Substitutions in a minibinder against a Ferritin/DPS domain-containing protein

The target, a Ferritin/DPS domain-containing protein from Alphaproteobacteria: MPQNFVPFLSENARTEMIGVLNDRLADTIDLSHAVKQAHWNLKGTGFIGVHELLDDVTAHLREGSDMMAERVAMMGGLAQGTTQTVAEKSSLEPYPTELVSVEDHVQALVSRFNDYTVKLRQAMEAADEAGDEDTADLLTEVSRNAEKDAWFIGSNSAKAA

The starting binder, 75 residues long: SDEERAEFRARGQEVFREFMAELREEEGLDDEEERKIFKRAGDLFWDLMLEYGEDFEDEEFIERAKAAYRERFGQ

Computed backbone of the complex, before any changes:
């Protein structure tokens, strides 16, 4: 039997949280790939500052994915993060593969980050309803990092200026 | 609320751009030097904005952010 380190949650709540965390894990991995796609391909005014920012953003998303996956394991679940799983489960819009300009990449990333943070907020609500305070806390941290990262990415938009 | 959060975020981005412009001018930074400090200046500004962003007018907040930046990273 899988070892469960969170005995105070009902089995139904634990099963729900594993599903919620694996759904957001797929989104997080997908978003990290979108950030790297932008990082590799963006050109133009402001590109060096955005280029270095996106490396940090990738690192933050990888940390967030580790937090989600480790919580799943703690509950006796299996974290689901292979490329094939992510392609099937991610709720984010596919990242455009033809973008070049800094502005186009910034807008595409901000759009995905906004959707991502909405999904994180919904997951936080589900954790609160399930009485899973530790899951709610980790999702709050991931959400705060994503909001900060989206804020910095959006700060490089000519439209925001 | 979602609208209040969006307004806070948008205002903070504008104030941050002004903070960076003033820091760049006062420190005599070129484009490359500004890019090198962007992350650490931004991290500092974000932390200060979350803690004190509603406590001061934009101009005073910028002066405090510049002072904090110089205290931590100046020299």
């Amino acid at each position: 039997m899988p070892q469960n380190f969170v005995p105070f949650l009902s089995e139904n709540a634990r099963t729900e949280m594993i599903g919620v965390l694996n759904d957001r894990l797929a989104d997080t991995i997908d978003l990290s790939h979108a950030v790297k796609q932008a990082h590799w391909n963006l050109k133009g005014t402001g590109f060096i500052g955005v280029h270095e920012l996106l490396d940090d953003v990738t690192a933050h998303l990888r940390e967030g994915s580790d937090m989600m996956a480790e919580r799943v394991a703690m509950m006796g679940g299996l974290a689901q993060g292979t490329t094939q799983t992510v392609a099937e489960k991610s709720s984010l819009e596919p990242y455009p593969t033809e973008l070049v300009s800094v502005e186009d990449h910034v807008q595409a990333l901000v759009s995905r980050f906004n959707d991502y943070t909405v999904k994180l907020r919904q997951a936080m609500e589900a954790a609160d309803e399930a009485g899973d305070e530790d899951t709610a806390d980790l999702l709050t941290e991931v959400s705060r990092n994503a909001e900060k990262d989206a804020w910095f990415i959006g700060s490089n938009s000519a439209k925001a200026a | 609320s979602d609208e209040e959060r969006a307004e806070f975020r948008a205002r903070g981005q504008e104030v941050f751009r002004e903070f960076m412009a003033e820091l760049r001018e006062e420190e005599g930074l070129d484009d490359e030097e500004e890019r090198k400090i962007f992350k650490r200046a931004g991290d500092l500004f974000w932390d200060l904005m979350l803690e004190y962003g509603e406590d001061f007018e934009d101009e005073e907040f910028i002066e405090r952010a510049k002072a904090a930046y110089r205290e931590r990273f100046g020299q």

The site is mostly helical. Target Trp151 and Phe152 form an aromatic patch beside the charged pair Glu147 and Lys148, with Asn114, Val118 and Arg121 along another stretch of the target and Ile48, Gly49, Glu52 and Asp56 along a third. The starting binder meets this surface with Arg5, Arg9, Gln13 and Phe16 from its first helix, and Arg35, Phe38, Asp43, Phe45, Trp46 and Met49 from its second.

All structures and binding effects here are model predictions, and experiments might show something different. Each variant is made from the running best and compared with it, beginning with the starting binder.

1. Does Q13D leave the binder's affinity intact? Prediction: No, computed affinity drops. In the first helix, binder Gln13 hydrogen-bonds to the backbone of target Trp151 and lies against Trp151, Gly154 and Ser155. The variant cannot be placed reliably on the target, so its contacts are unknown. Aspartate is shorter and lacks the amide hydrogen-bond donor, which may explain the loss.

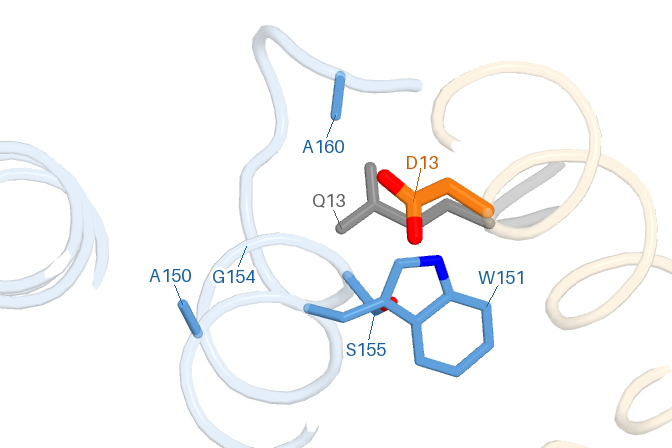
Q13D laid onto the earlier design's pose near target Trp151, Gly154 and Ser155, with the old side chain gray, the new one orange and target residues blue. Here and below, any dashes link polar atoms that lie close in one sampled model; some don't hold up in repeat predictions, and the text doesn't count them.

2. What happens to binding in the A6Y variant? Prediction: It likely goes up. Binder Ala6, in the first helix, has no lasting contact with the target, whereas tyrosine reaches target Asn114, rests against it and hydrogen-bonds to its backbone. The larger side chain seems to cover surface that alanine leaves unused. A6Y is carried forward.

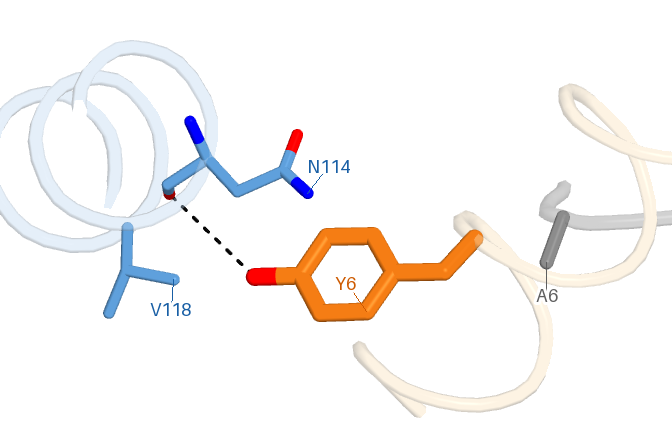
A6Y beside target Asn114 and Val118.

3. Does F45H disrupt the binder's association with the target? Prediction: No, modelled association is promoted. Both rings at this second-helix position lie against target Trp151. Elsewhere, binder Arg9 gains a salt bridge to target Glu147, and binder Tyr6 loses its hydrogen bond. The new bridge may help, but the local contacts do not explain the preference for histidine. F45H joins the running best.

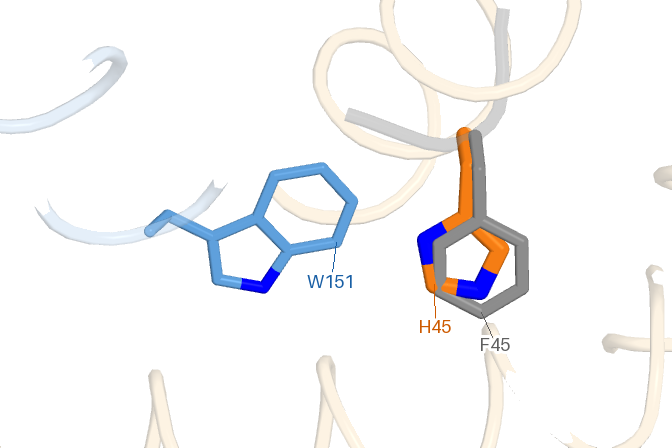
F45H beside target Trp151.

4. Does F16L/D43V leave affinity intact? Prediction: No, computed affinity drops sharply. Binder Phe16, in the first helix, contacts target Trp151 and Ser155, while binder Asp43, in the second, forms a salt bridge with target Lys148. No dependable arrangement emerges for the variant. Losing the ring, the charge or both could be responsible.

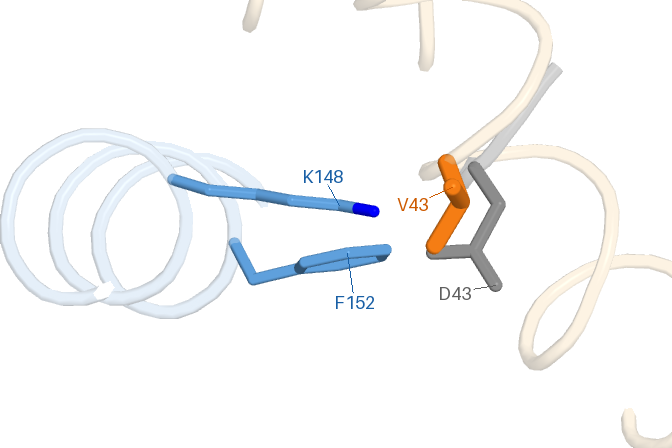
D43V laid onto the earlier design's pose near target Lys148 and Phe152.

5. What happens to binding in the K39D variant? Prediction: It likely goes down a long way. Binder Lys39, in the second helix, only grazes target Asp56 and Phe152. Aspartate puts a negative charge near target Asp56, and repulsion plausibly outweighs a new contact between binder Asp43 and target Phe152. Charges can act on each other with little direct contact.

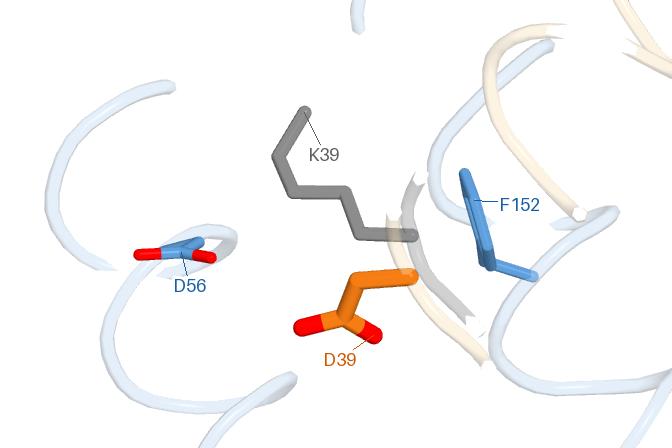
K39D beside target Asp56 and Phe152.

6. Does G42F disrupt association with the target? Prediction: Yes, modelled association weakens. Binder Gly42, in the second helix, lightly brushes target Trp151 and Phe152. Phenylalanine presses against both and against target Lys148. Binder Phe8 and Lys39 also reach target Trp151 and Leu53, respectively, but binder Phe16 loses contact with Trp151. The added bulk may unsettle an already close fit.

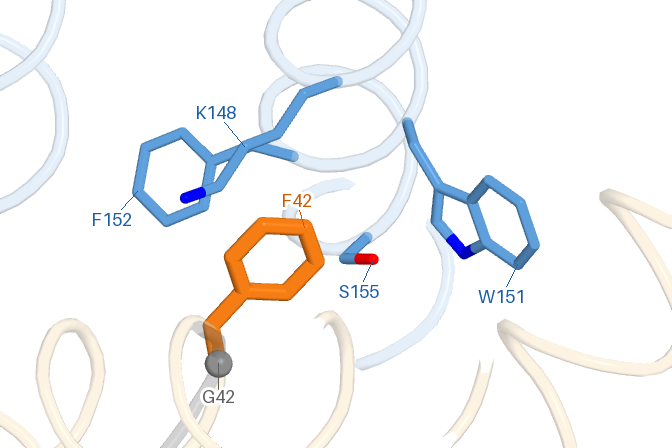
G42F among target Lys148, Trp151, Phe152 and Ser155.

7. Does Y6N leave the binder's affinity intact? Prediction: No, expected affinity falls steeply. Binder Tyr6 rests against target Asn114, which asparagine hardly reaches. Binder Arg9 also comes near the like-charged target Arg121, although it gains packing against target Glu147. A small polar amide is probably a poor replacement for the broad face of a ring.

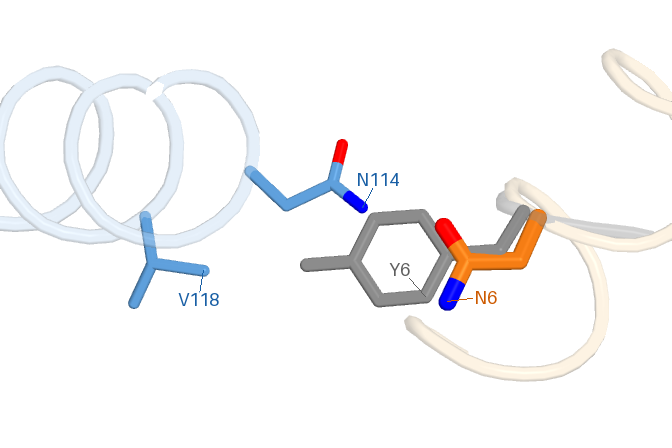
Y6N beside target Asn114 and Val118.

8. What happens to binding in the Q13F variant? Prediction: It likely falls substantially. Phenylalanine keeps the packing of binder Gln13 against target Trp151, Gly154 and Ser155 and adds Ala160, but its ring cannot supply the hydrogen bond to the Trp151 backbone. That bond appears to matter more than the gains, which include a hydrogen bond from binder Arg17 to the backbone of target Ser157.

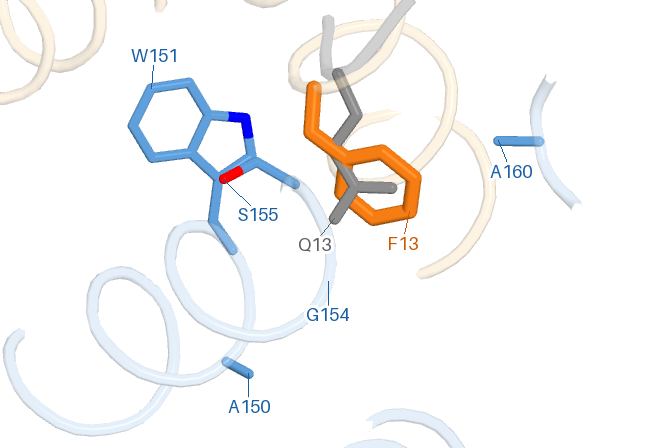
Q13F among target Trp151, Gly154, Ser155 and Ala160.

9. Does F16Y disrupt association with the target? Prediction: Yes, modelled association is strongly disrupted. Binder Phe16 contacts target Trp151 and Ser155, and tyrosine retains only Trp151. Binder Arg9 loses its bridge to target Glu147, while binder Arg17 gains a hydrogen bond to the target Ser157 backbone. The added hydroxyl may be hard to accommodate without a bonding partner.

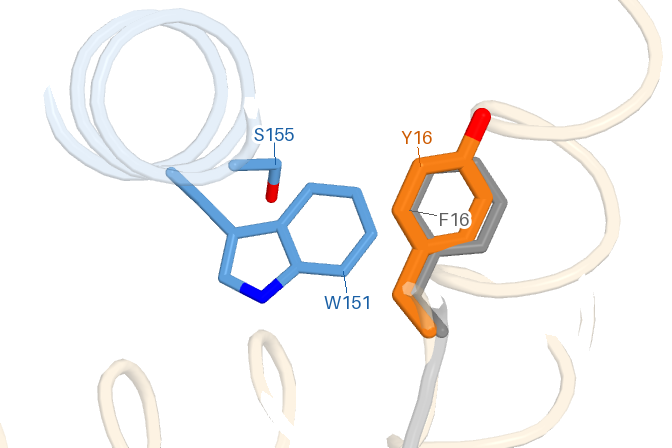
F16Y beside target Trp151 and Ser155.

10. Does R35I leave affinity intact? Prediction: No, computed affinity drops. Binder Arg35, in the second helix, leans on target Ile48, whereas isoleucine makes no persistent contact. Although a hydrophobic residue might seem a good match for Ile48, this shorter, branched side chain probably lacks the reach.

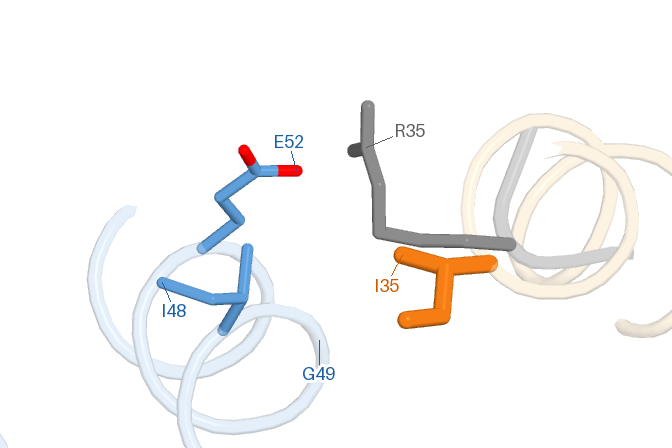
R35I near target Ile48, Gly49 and Glu52.

11. What happens to binding in the Y6E variant? Prediction: It likely goes down sharply. The packing of binder Tyr6 against target Asn114 dwindles to a glancing touch with glutamate. As with asparagine, the result suggests that a polar group cannot stand in for the ring.

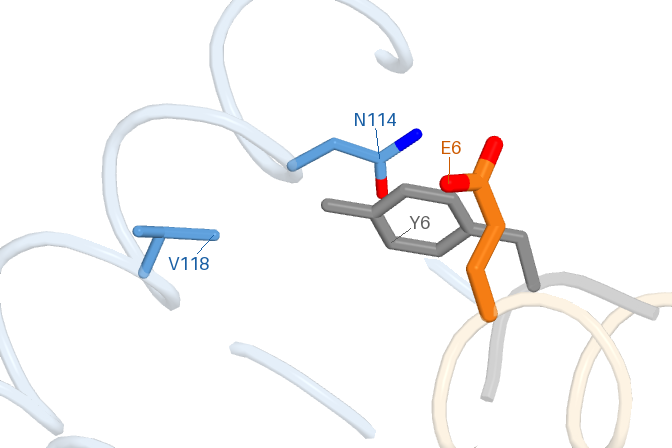
Y6E beside target Asn114 and Val118.

12. Does G12S/W46Y disrupt association with the target? Prediction: No, modelled association is promoted. Binder Gly12, in the first helix, scarcely meets target Trp151, whereas serine hydrogen-bonds to it. In the second helix, Tyr46 keeps the contacts of Trp46 with target Lys148 and Trp151 but gives up Glu147. Binder Arg9 loses its bridge to target Glu147 and binder Met49 leaves Trp151, while binder Arg35 gains target Gly49. The new hydrogen bond and the smaller ring could each help, but their effects cannot be separated. Both substitutions are carried forward.

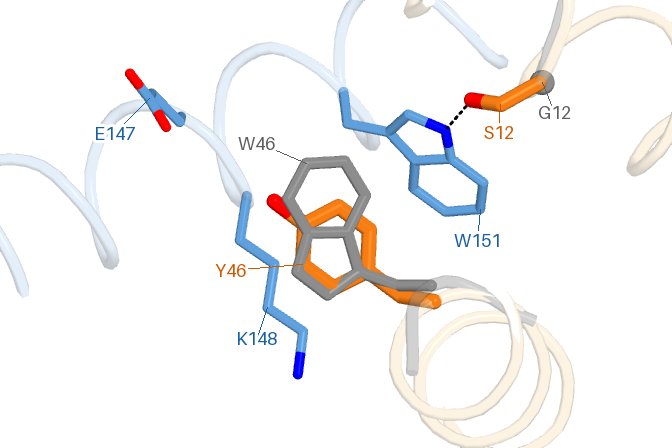
G12S/W46Y around target Glu147, Lys148 and Trp151.

13. Does Q13R leave the binder's affinity intact? Prediction: No, expected affinity drops greatly. Arginine keeps the packing of binder Gln13 and extends to target Ala161, bonding to that backbone instead of the Trp151 backbone. Binder Arg9 regains its bridge to target Glu147 but loses target Asn114 and Trp151. Glutamine seems to have the length and chemistry for a particular hydrogen bond, which another does not replace.

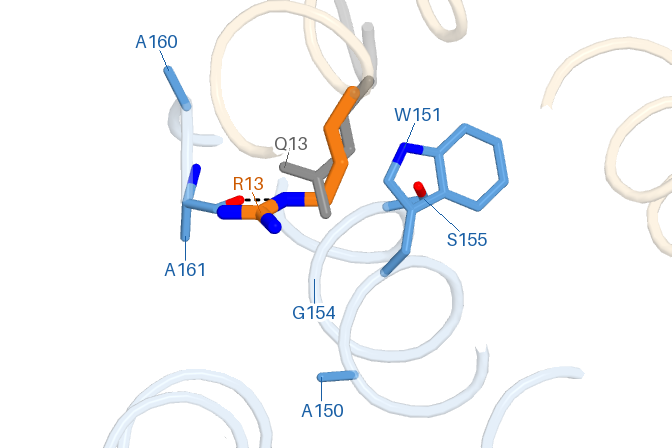
Q13R among target Trp151, Gly154, Ser155 and Ala161.

14. What happens to binding in the Y46E variant? Prediction: It likely falls steeply. Binder Tyr46 lies against target Lys148 and Trp151, and with glutamate the binder's placement becomes uncertain. Pairing with Lys148 might look attractive, but the substitution removes an aromatic surface and could bring a negative charge near target Glu147.

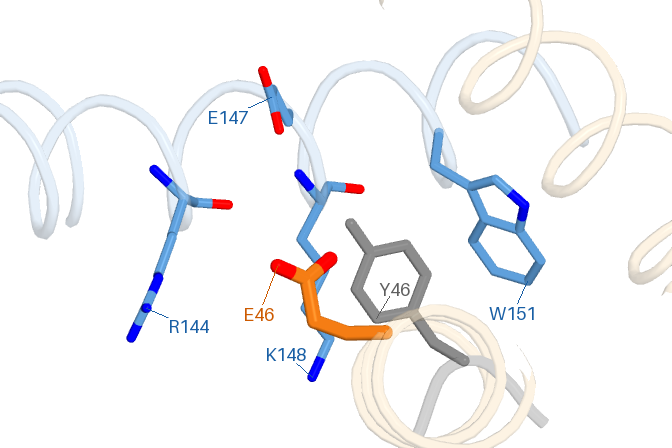
Y46E laid onto the earlier design's pose near target Arg144, Glu147, Lys148 and Trp151.

15. Does K39E/Y46L disrupt association with the target? Prediction: Yes, modelled association is severely disrupted. In the running best, binder Lys39 skims target Asp56 and Phe152, and binder Tyr46 covers target Lys148 and Trp151. The variant yields no trustworthy complex. Repulsion from Asp56 and loss of the ring both fit earlier results, though neither is isolated here.

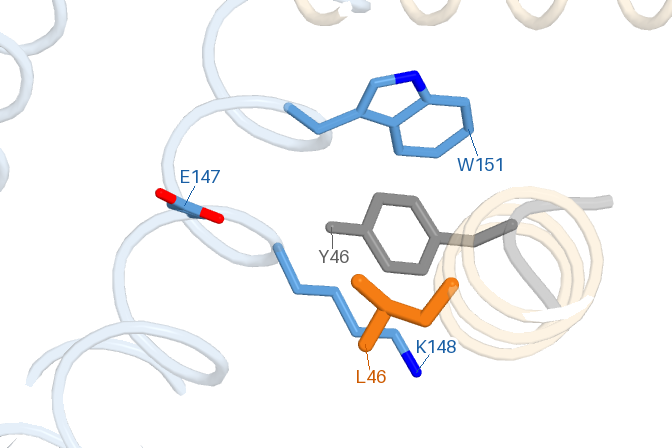
Y46L laid onto the earlier design's pose near target Glu147, Lys148 and Trp151.

16. Does Y6F leave affinity intact? Prediction: Yes, computed affinity is about the same. Like binder Tyr6, phenylalanine rests against target Asn114, and it also reaches target Val118. Taken with the alanine, asparagine and glutamate results, this suggests that the ring matters and the hydroxyl is dispensable. The running best keeps Tyr6.

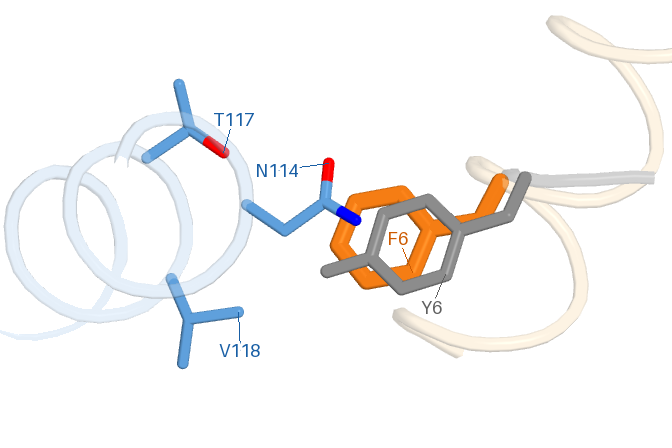
Y6F beside target Asn114, Thr117 and Val118.

17. What happens to binding in the R5E variant? Prediction: It likely goes down sharply. Binder Arg5, in the first helix, lies against the like-charged target Arg121 and forms a salt bridge with target Glu147. Glutamate bridges to Arg121 instead. A possible cost is negative charge near Glu147, so both charged neighbours deserve attention when choosing a residue here.

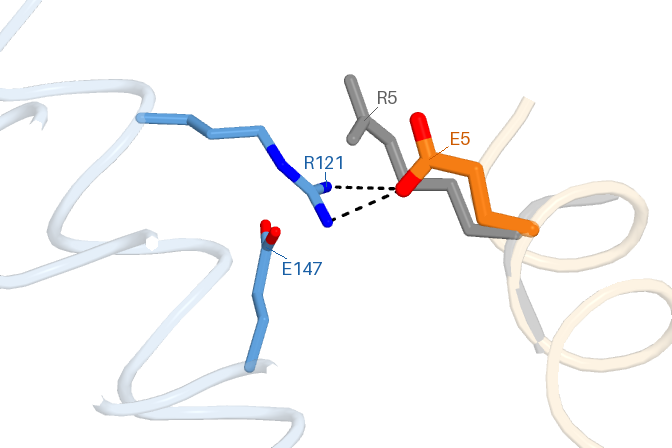
R5E near target Arg121 and Glu147.

18. Does G42M disrupt association with the target? Prediction: Yes, modelled association is much weaker. Methionine settles against target Trp151 and Phe152, which binder Gly42 only brushes. Binder Asp43 and Tyr46 gain contact with target Phe152, but binder Phe38 loses it, and binder Arg35 leaves target Gly49. As with phenylalanine, bulk here seems to disturb the surrounding fit.

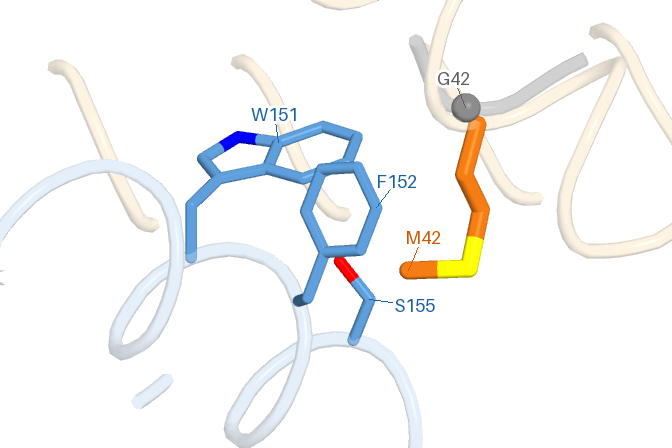
G42M beside target Trp151, Phe152 and Ser155.

19. Does R5Y leave the binder's affinity intact? Prediction: Yes, expected affinity is essentially unchanged. Tyrosine lies against target Glu147, giving up both the salt bridge of binder Arg5 and its like-charge contact with target Arg121. The lost attraction and the relieved repulsion may roughly cancel. The running best keeps Arg5.

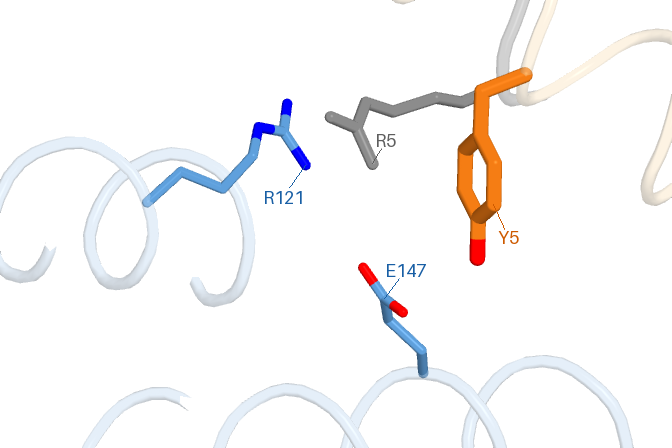
R5Y near target Arg121 and Glu147.

The best design overall is variant 12, which carries A6Y/G12S/F45H/W46Y. It is predicted to bind far better than the starting binder, and its interface is modelled with confidence.

Its sequence: SDEERYEFRARSQEVFREFMAELREEEGLDDEEERKIFKRAGDLHYDLMLEYGEDFEDEEFIERAKAAYRERFGQ

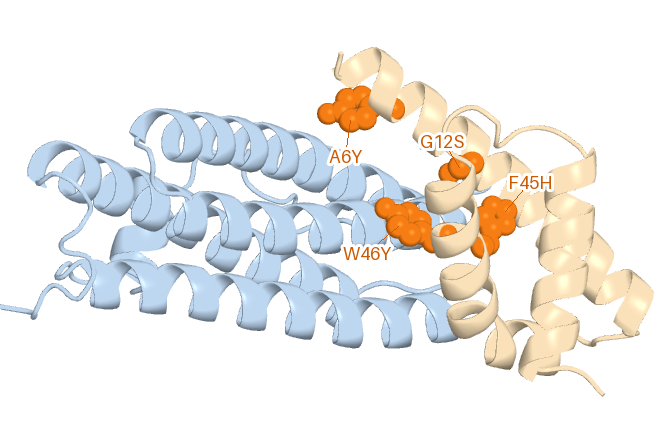
The whole final complex, with the target pale blue, the binder pale orange and the side chains that differ from the start as orange spheres.

The predictions favor a binder that surrounds target Trp151 from two helices. From the first, Gln13 hydrogen-bonds to its backbone, Ser12 also bonds to this tryptophan, and Arg9 and Phe16 lie against it. From the second, His45 and Tyr46 do the packing, although Ser12 and Tyr46 are supported as an improvement only as a pair. Beside this core, binder Phe38 meets target Phe152 and Asn156, and binder Asp43 pairs with target Lys148.

Farther out, the predictions favor an aromatic ring at binder position 6 against target Asn114, and a long arginine at position 35, which reaches target Ile48 and Gly49 and bridges to Glu52 in the final complex. Binder position 5 accepts arginine or tyrosine. They weigh against acidic residues at binder positions 5, 6, 39 and 46, bulky replacements for Gly42, a hydroxyl on Phe16, and exchanging Gln13 for aspartate, phenylalanine or arginine. On this target, added contacts tend to lower predicted affinity when they come at the cost of the Gln13 hydrogen bond or crowd the aromatic patch.